Engineer: What is the target, and where is the site?

Analyst: It is bS6m, a small-subunit protein of the mitochondrial ribosome, here from birds (Neognathae). The site is a face of strands with adjoining loops and a short helix. All structures and binding outcomes here are computed estimates, never measured.

Engineer: The target sequence is: MPRYELALILKAMQRPETAAVLKRTVEALMERGAIVRNLENLGERALPYKISKHNHRHRRGGYFLVDLEGPPSIVSTMMDHLGRDIDIIRRAFIKYPVSKTEECSGIVPVNCEDKLIPKKK

The starting 89-residue minibinder is: GKISEEVFEKVKEEAEKMAKELSERDGDLDLQINVFQTSNRLVIFIIIVLKKGSSPSEEAKIALRDFIAFVRRLVSSDIRVIIFLVELN

Predicted complex (target, then binder):
Amino acid sequence: MPRYELALILKAMQRPETAAVLKRTVEALMERGAIVRNLENLGERALPYKISKHNHRHRRGGYFLVDLEGPPSIVSTMMDHLGRDIDIIRRAFIKYPVSKTEECSGIVPVNCEDKLIPKKK
Amino acid sequence: GKISEEVFEKVKEEAEKMAKELSERDGDLDLQINVFQTSNRLVIFIIIVLKKGSSPSEEAKIALRDFIAFVRRLVSSDIRVIIFLVELN
């Protein structure tokens, strides 16, 4: 089963509200067949200026990583779901690199990093 | 692999320096790089903010690639780089 990392930038909120967003995100993942392996709170940082989302300008964001396994269909369905969540400023799925020498490297780099940096031919 | 605090601070310093230099040189681009250490790897979030209809210059793309290569050389273990492109409207 493919392994993914879900990167999240949440709007800055109090701890109970942040926990509620994360809980419903994990529940939505599990409803779609995911096994959530880990959730990391990376901390809060100032944003580059006010990033607009849902007609609000955000000065700070909370950074999180969710480690999960799930069917490939989860990426598109969850991207749509998370995009409608008013408390989530940004989200991205990254395919988890194979931790052993098994070579999924030929399939990825998932285009996150490579889309902004010219690829060699 | 867990990196030392000295290496982590060096990566943070270089990230801030490079982001500032690029933002000053490329008037259509504002760049923020956030560096985090988790229990077992380094995580780098890069937020690139662009004017509507613009894209990063070739110089900016090369500088980002070179920065990432520098970090990979300095950090012996897994790093995760996540890039968000944000278009101003």

Each round alters the best design so far, the parent. With leucine in place of Asn34 and lysine in place of Arg41, can the binder out-bind its parent?

Analyst: No, it is predicted to fall far short. On the binder's first strand, Asn34 hydrogen-bonds to target Tyr63 and rests against Arg45; leucine keeps only a nonpolar contact with Tyr63. Loop position 41 switches its salt bridge from target Glu5 to Glu40. The pose shifts, and binder Phe45 leaves target Leu65. Either mutation could be responsible.

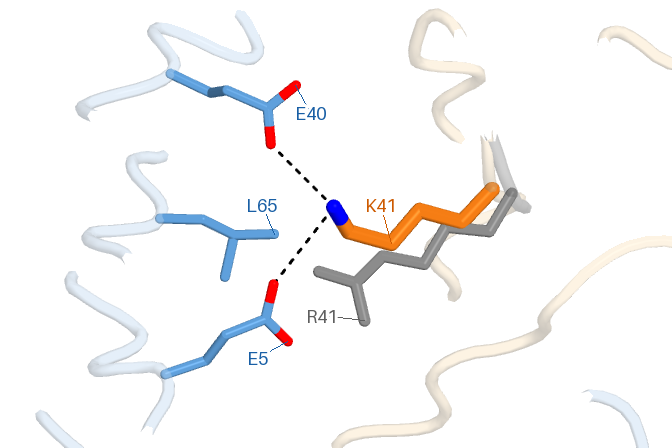
Lysine in place of Arg41 near target Glu5, Glu40 and Leu65, with the old binder laid onto the new pose (old side chain gray, new orange, target blue). The close-ups each come from a single predicted structure, whose polar contacts are dashed; the text follows the consensus of the predictions, so the two can differ.

Engineer: What is the impact of valine in place of Gln32?

Analyst: Predicted binding strength increases, making this the parent. This first-strand position gives up a hydrogen bond to the backbone of target Ala46 but still lies against Leu47 and Pro48. The binder resettles, and its Asp30 now meets target Pro48 and hydrogen-bonds to the backbone of Tyr49 and Lys50. Compact, strand-favoring valine probably allows that fit.

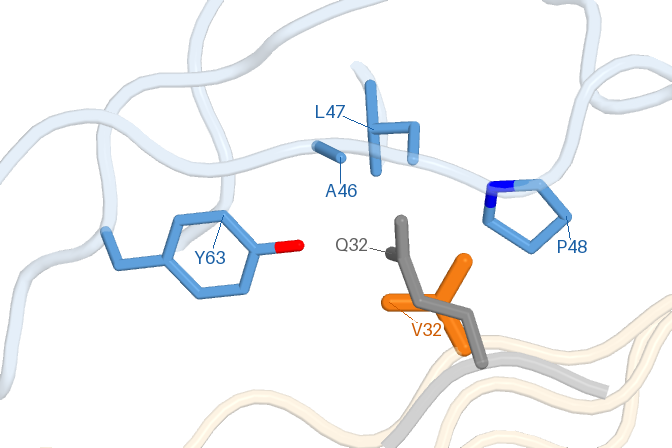
Valine in place of Gln32, with target Ala46, Leu47, Pro48 and Tyr63.

Engineer: With phenylalanine in place of Ile47, should we expect improvement?

Analyst: No, expect a decline. Ile47, on the second strand, sits against target Ile9, Pro48 and Tyr63. The ring trades Pro48 for Ile51, the pose moves, and binder Asp30 loses its new contacts. The added bulk may displace that edge.

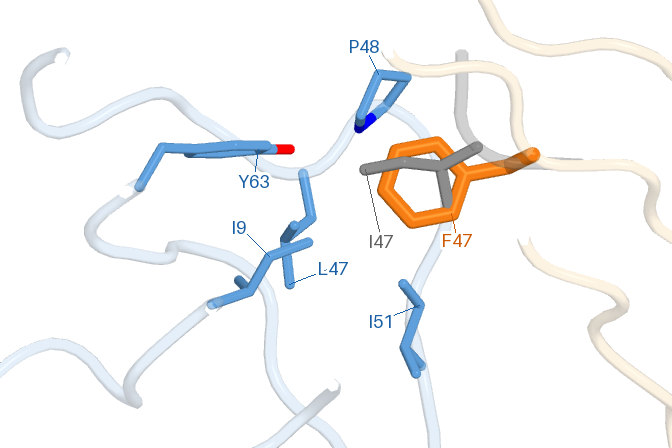
Phenylalanine in place of Ile47, with target Ile9, Pro48, Ile51 and Tyr63.

Engineer: True or false: arginine in place of Lys61 strengthens binding.

Analyst: False; modelled binding is essentially unchanged, so the parent stays. Both positively charged side chains merely graze target Leu116 from the binder's second helix.

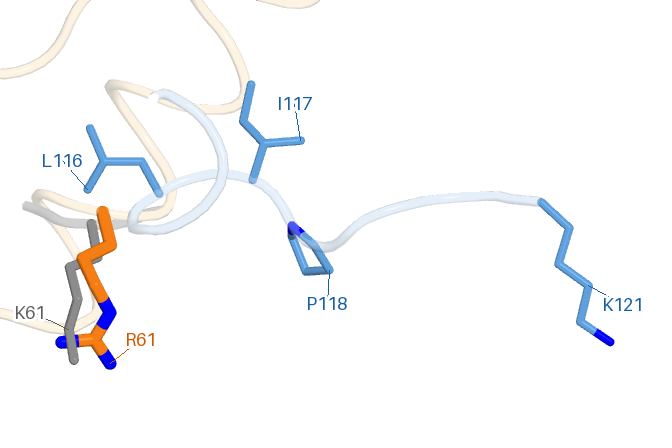
Arginine in place of Lys61, with target Leu116, Ile117, Pro118 and Lys121.

Engineer: Is a variant with methionine in place of Leu64 and asparagine in place of Val81 worse than the parent?

Analyst: Yes, it is predicted to be worse. Methionine, on the second helix, reaches target Leu116, where leucine has no lasting contact. Third-strand position 81 goes from skimming target Val110 and Cys112 to skimming Val108. Binder Arg80 and Leu88 also gain contacts, so the interface does not explain the decline. Asparagine may suit the strand poorly, but the mutations are not separated.

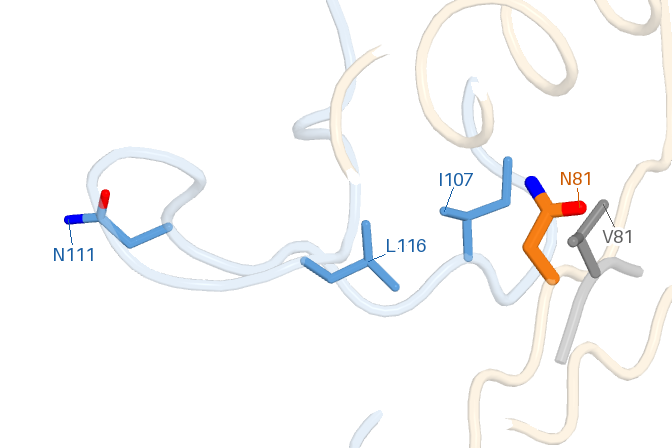
Asparagine in place of Val81, with target Ile107, Asn111 and Leu116.

Engineer: How does alanine in place of Phe36 affect recognition of the target?

Analyst: Predicted recognition suffers. The first-strand ring covers target Leu42, Arg45 and Tyr63, while alanine reaches only Leu42. Binder Phe45 and Ile47 also lose target Ala7 and Ile9, respectively. A new backbone hydrogen bond from binder Val35 to target Arg45 apparently cannot compensate.

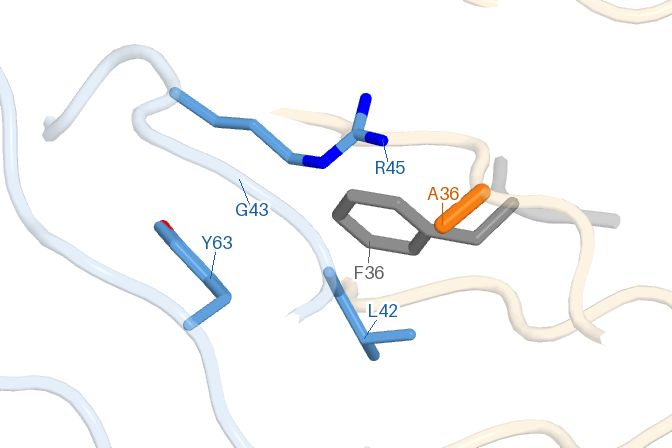
Alanine in place of Phe36, with target Leu42, Gly43, Arg45 and Tyr63.

Engineer: Can arginine in place of Thr38 beat the parent?

Analyst: No, it falls short in the predictions. This loop threonine rests against target Glu40. Arginine might seem a natural partner for that acid, but it lies on Leu42 without forming a salt bridge. A short side chain seems to fit better.

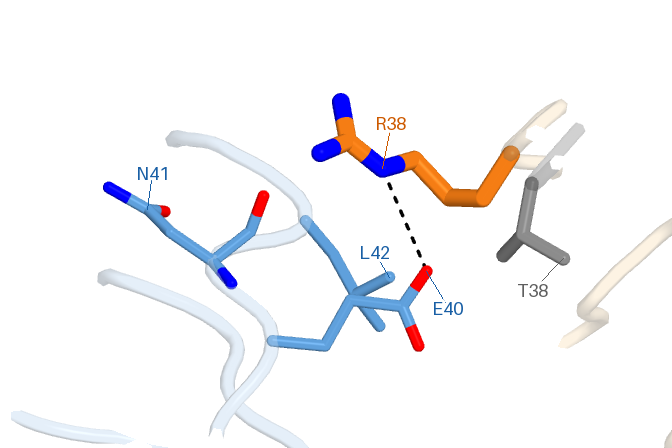
Arginine in place of Thr38, with target Glu40, Asn41 and Leu42.

Engineer: What does asparagine in place of Phe45 do to binding strength?

Analyst: Predicted strength drops sharply. From the second strand, Phe45 fills a largely hydrophobic patch of target Ala7, Ile9, Leu42, Tyr63 and Leu65. The variant has no reliable pose, plausibly because a small polar amide cannot cover that surface.

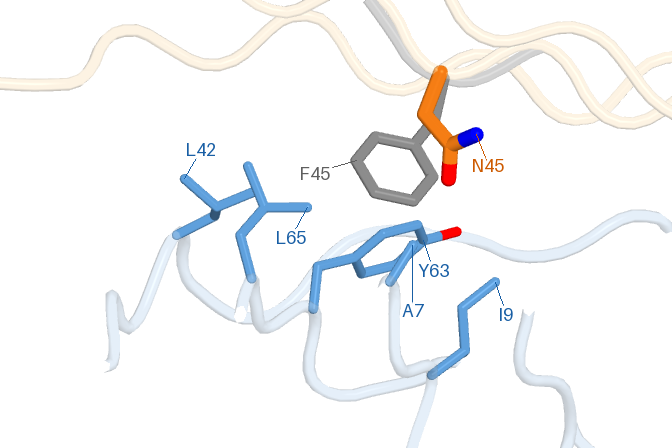
Asparagine in place of Phe45, laid onto the parent's pose, with target Ala7, Ile9, Leu42, Tyr63 and Leu65.

Engineer: Should we expect a gain from arginine in place of Lys61 together with methionine in place of Phe84?

Analyst: No, expect no meaningful change; the parent stays. Arg61 makes no lasting contact. On the third strand, Phe84 touches target Ile9, Arg90, Arg91 and Ala92, and methionine retains Ile9 and Arg90. Binder Ile82 loses target Ala7, while binder Val35 gains a backbone hydrogen bond to Arg45. Since Arg61 alone is neutral, a flexible hydrophobic residue seems tolerable at 84.

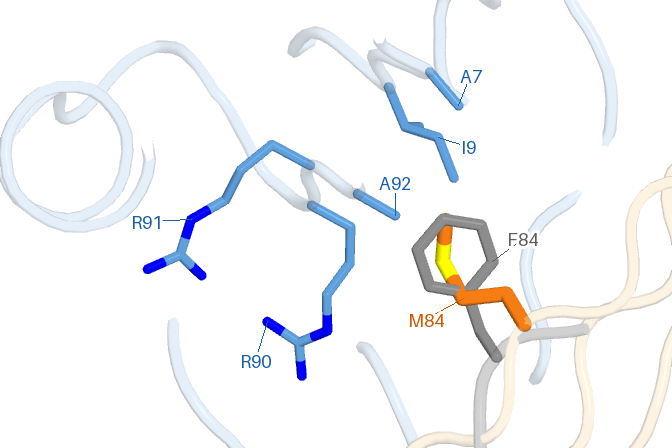
Methionine in place of Phe84, with target Ile9, Arg90, Arg91 and Ala92.

Engineer: True or false: histidine in place of Val81 strengthens binding.

Analyst: False; predicted binding gets weaker. Only faint contacts with target Val110 and Cys112 disappear, which explains little. Both variants with a polar residue here decline, so valine may support the binder's own fold.

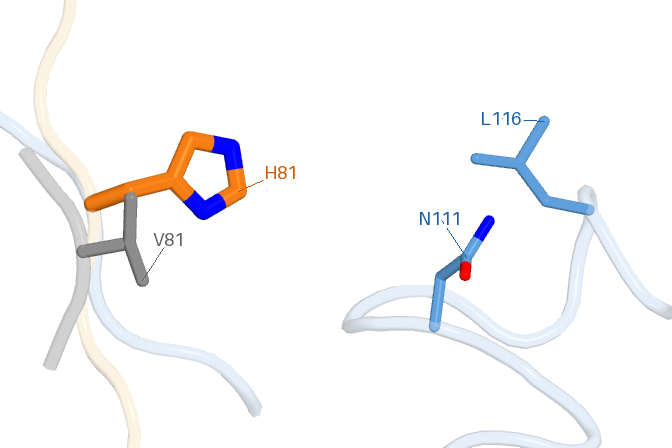
Histidine in place of Val81, with target Asn111 and Leu116.

Engineer: Is the binder worse with arginine in place of Phe45 and valine in place of Ile82?

Analyst: Yes, it is predicted to be far worse, with no dependable pose. Arginine would bring charge into Phe45's hydrophobic patch, and valine shortens a third-strand side chain that touches target Ala7 and Ile94. The asparagine result makes position 45 the likelier cause, though valine is not tried alone.

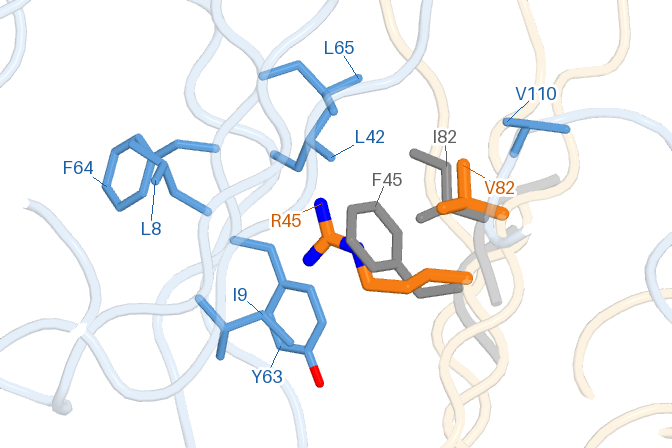
Arginine in place of Phe45 and valine in place of Ile82, laid onto the parent's pose, with target Ile9, Leu42, Tyr63 and Leu65.

Engineer: What happens to recognition with lysine in place of Leu64 and tyrosine in place of Phe84?

Analyst: Predicted recognition suffers badly, and no trustworthy pose emerges. Leu64 has no regular target partner, so lysine might disturb the binder's own packing. Tyrosine adds a hydroxyl to the ring lying against target Ile9 and Ala92. Either could do the damage.

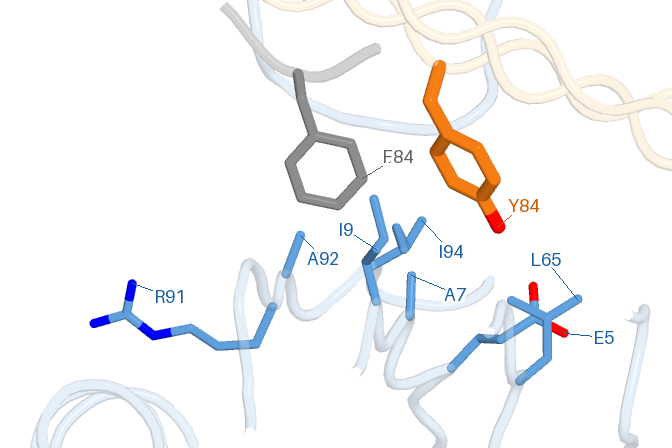
Tyrosine in place of Phe84, laid onto the parent's pose, with target Ala7, Ile9, Arg91 and Ala92.

Engineer: Can leucine in place of Ile47 out-bind the parent?

Analyst: No, it is predicted to fall short. Leucine keeps target Ile9 and Pro48 but loses Tyr63. As with phenylalanine, the pose shifts and binder Asp30 loses its hold on target Pro48, Tyr49 and Lys50. Leucine matches isoleucine in size, so shape appears to matter.

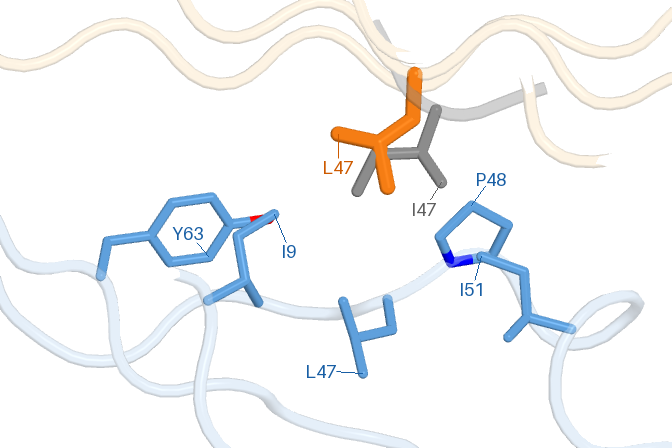
Leucine in place of Ile47, with target Ile9, Pro48, Ile51 and Tyr63.

Engineer: What is the impact of histidine in place of Arg80 and tyrosine in place of Phe84?

Analyst: Computed binding strength falls steeply. On the third strand, Arg80's salt bridge to target Glu5 becomes a hydrogen bond. Tyr84 hydrogen-bonds to the backbone of target Ala7 but loses Arg91, and the pose moves. Both tyrosine variants fare very poorly, which casts suspicion on it, but each carries another mutation.

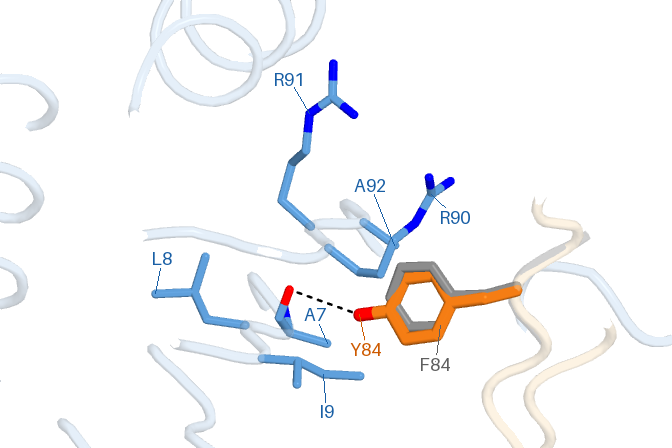
Tyrosine in place of Phe84, with target Ala7, Ile9, Arg90, Arg91 and Ala92.

Engineer: Would alanine in place of Val32 improve the binder?

Analyst: No, expect a decline. Alanine keeps target Pro48 but no longer reaches Leu47, although binder Arg80 gains contact with target Ile94. Valine's advantage therefore seems to involve nonpolar coverage as well as compactness.

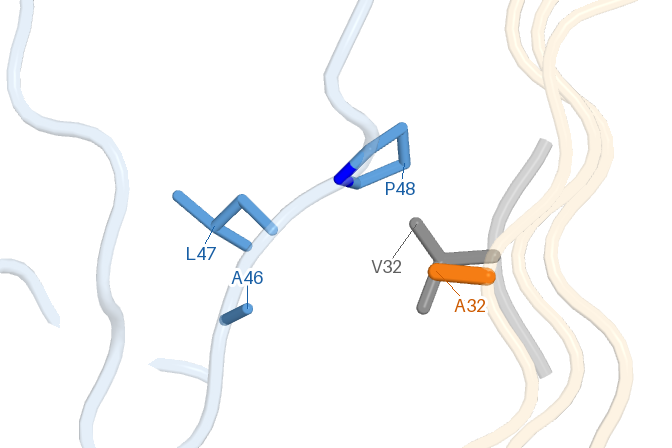
Alanine in place of Val32, with target Ala46, Leu47 and Pro48.

Engineer: True or false: arginine in place of Lys61 with glutamate in place of Leu88 strengthens binding.

Analyst: True, predicted binding improves, and both mutations are kept. Loop residue Leu88 only brushes target Lys50, whereas glutamate forms a salt bridge with it. Arg61 has no lasting contact and is neutral alone, so the new charge pair probably supplies the gain.

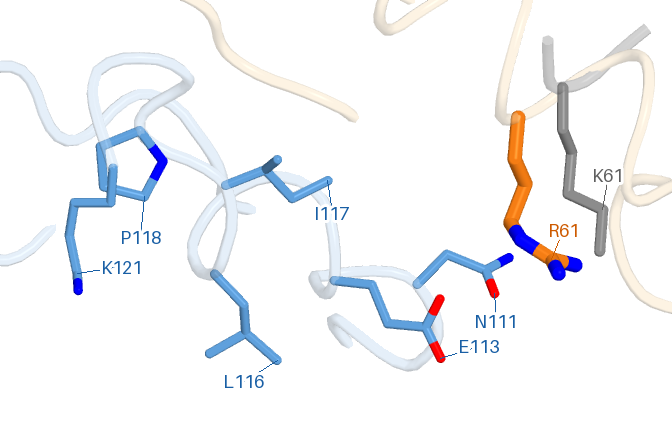
Arginine in place of Lys61, with target Glu113, Leu116, Ile117 and Lys121.

Engineer: Which design is best overall?

Analyst: That one, carrying Val32, Arg61 and Glu88. It has a confidently modelled interface and is predicted to bind better than the starting design.

Its sequence is: GKISEEVFEKVKEEAEKMAKELSERDGDLDLVINVFQTSNRLVIFIIIVLKKGSSPSEEARIALRDFIAFVRRLVSSDIRVIIFLVEEN

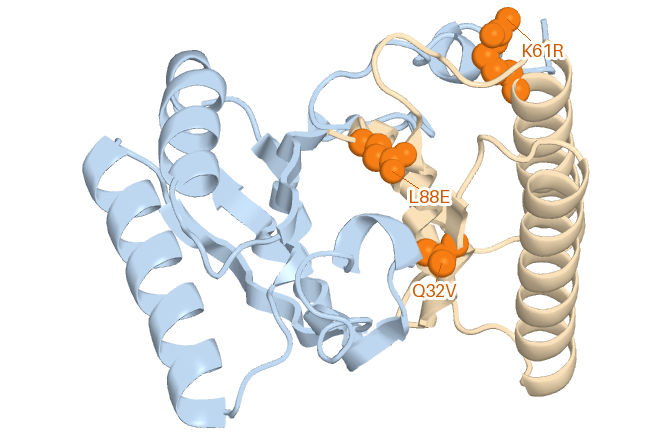
The final complex, with the target pale blue, the binder pale orange and side chains that differ from the start as orange spheres.

Engineer: What does this target want from a binder?

Analyst: The predictions favor a hydrophobic strand face, with binder Phe45 and Phe36 covering the region around target Leu42 and Tyr63. Binder Ile47 and Val32 supply beta-branched side chains beside target Pro48, apparently positioning binder Asp30 against the backbone of Tyr49 and Lys50. Position 84 suits phenylalanine or methionine.

At the rim, they favor complementary charges: binder Glu88 for target Lys50, and binder Arg41 and Arg80 for target Glu5, though those arginines and the hydrogen-bonding Asn34 are only replaced in paired mutations. Position 61 accepts lysine or arginine.

They disfavor polar or charged residues at binder position 45, alanine at 32 or 36, leucine or phenylalanine at 47, arginine at 38 and histidine at 81. Asparagine at 81 and tyrosine at 84 are also suspect, with less certainty.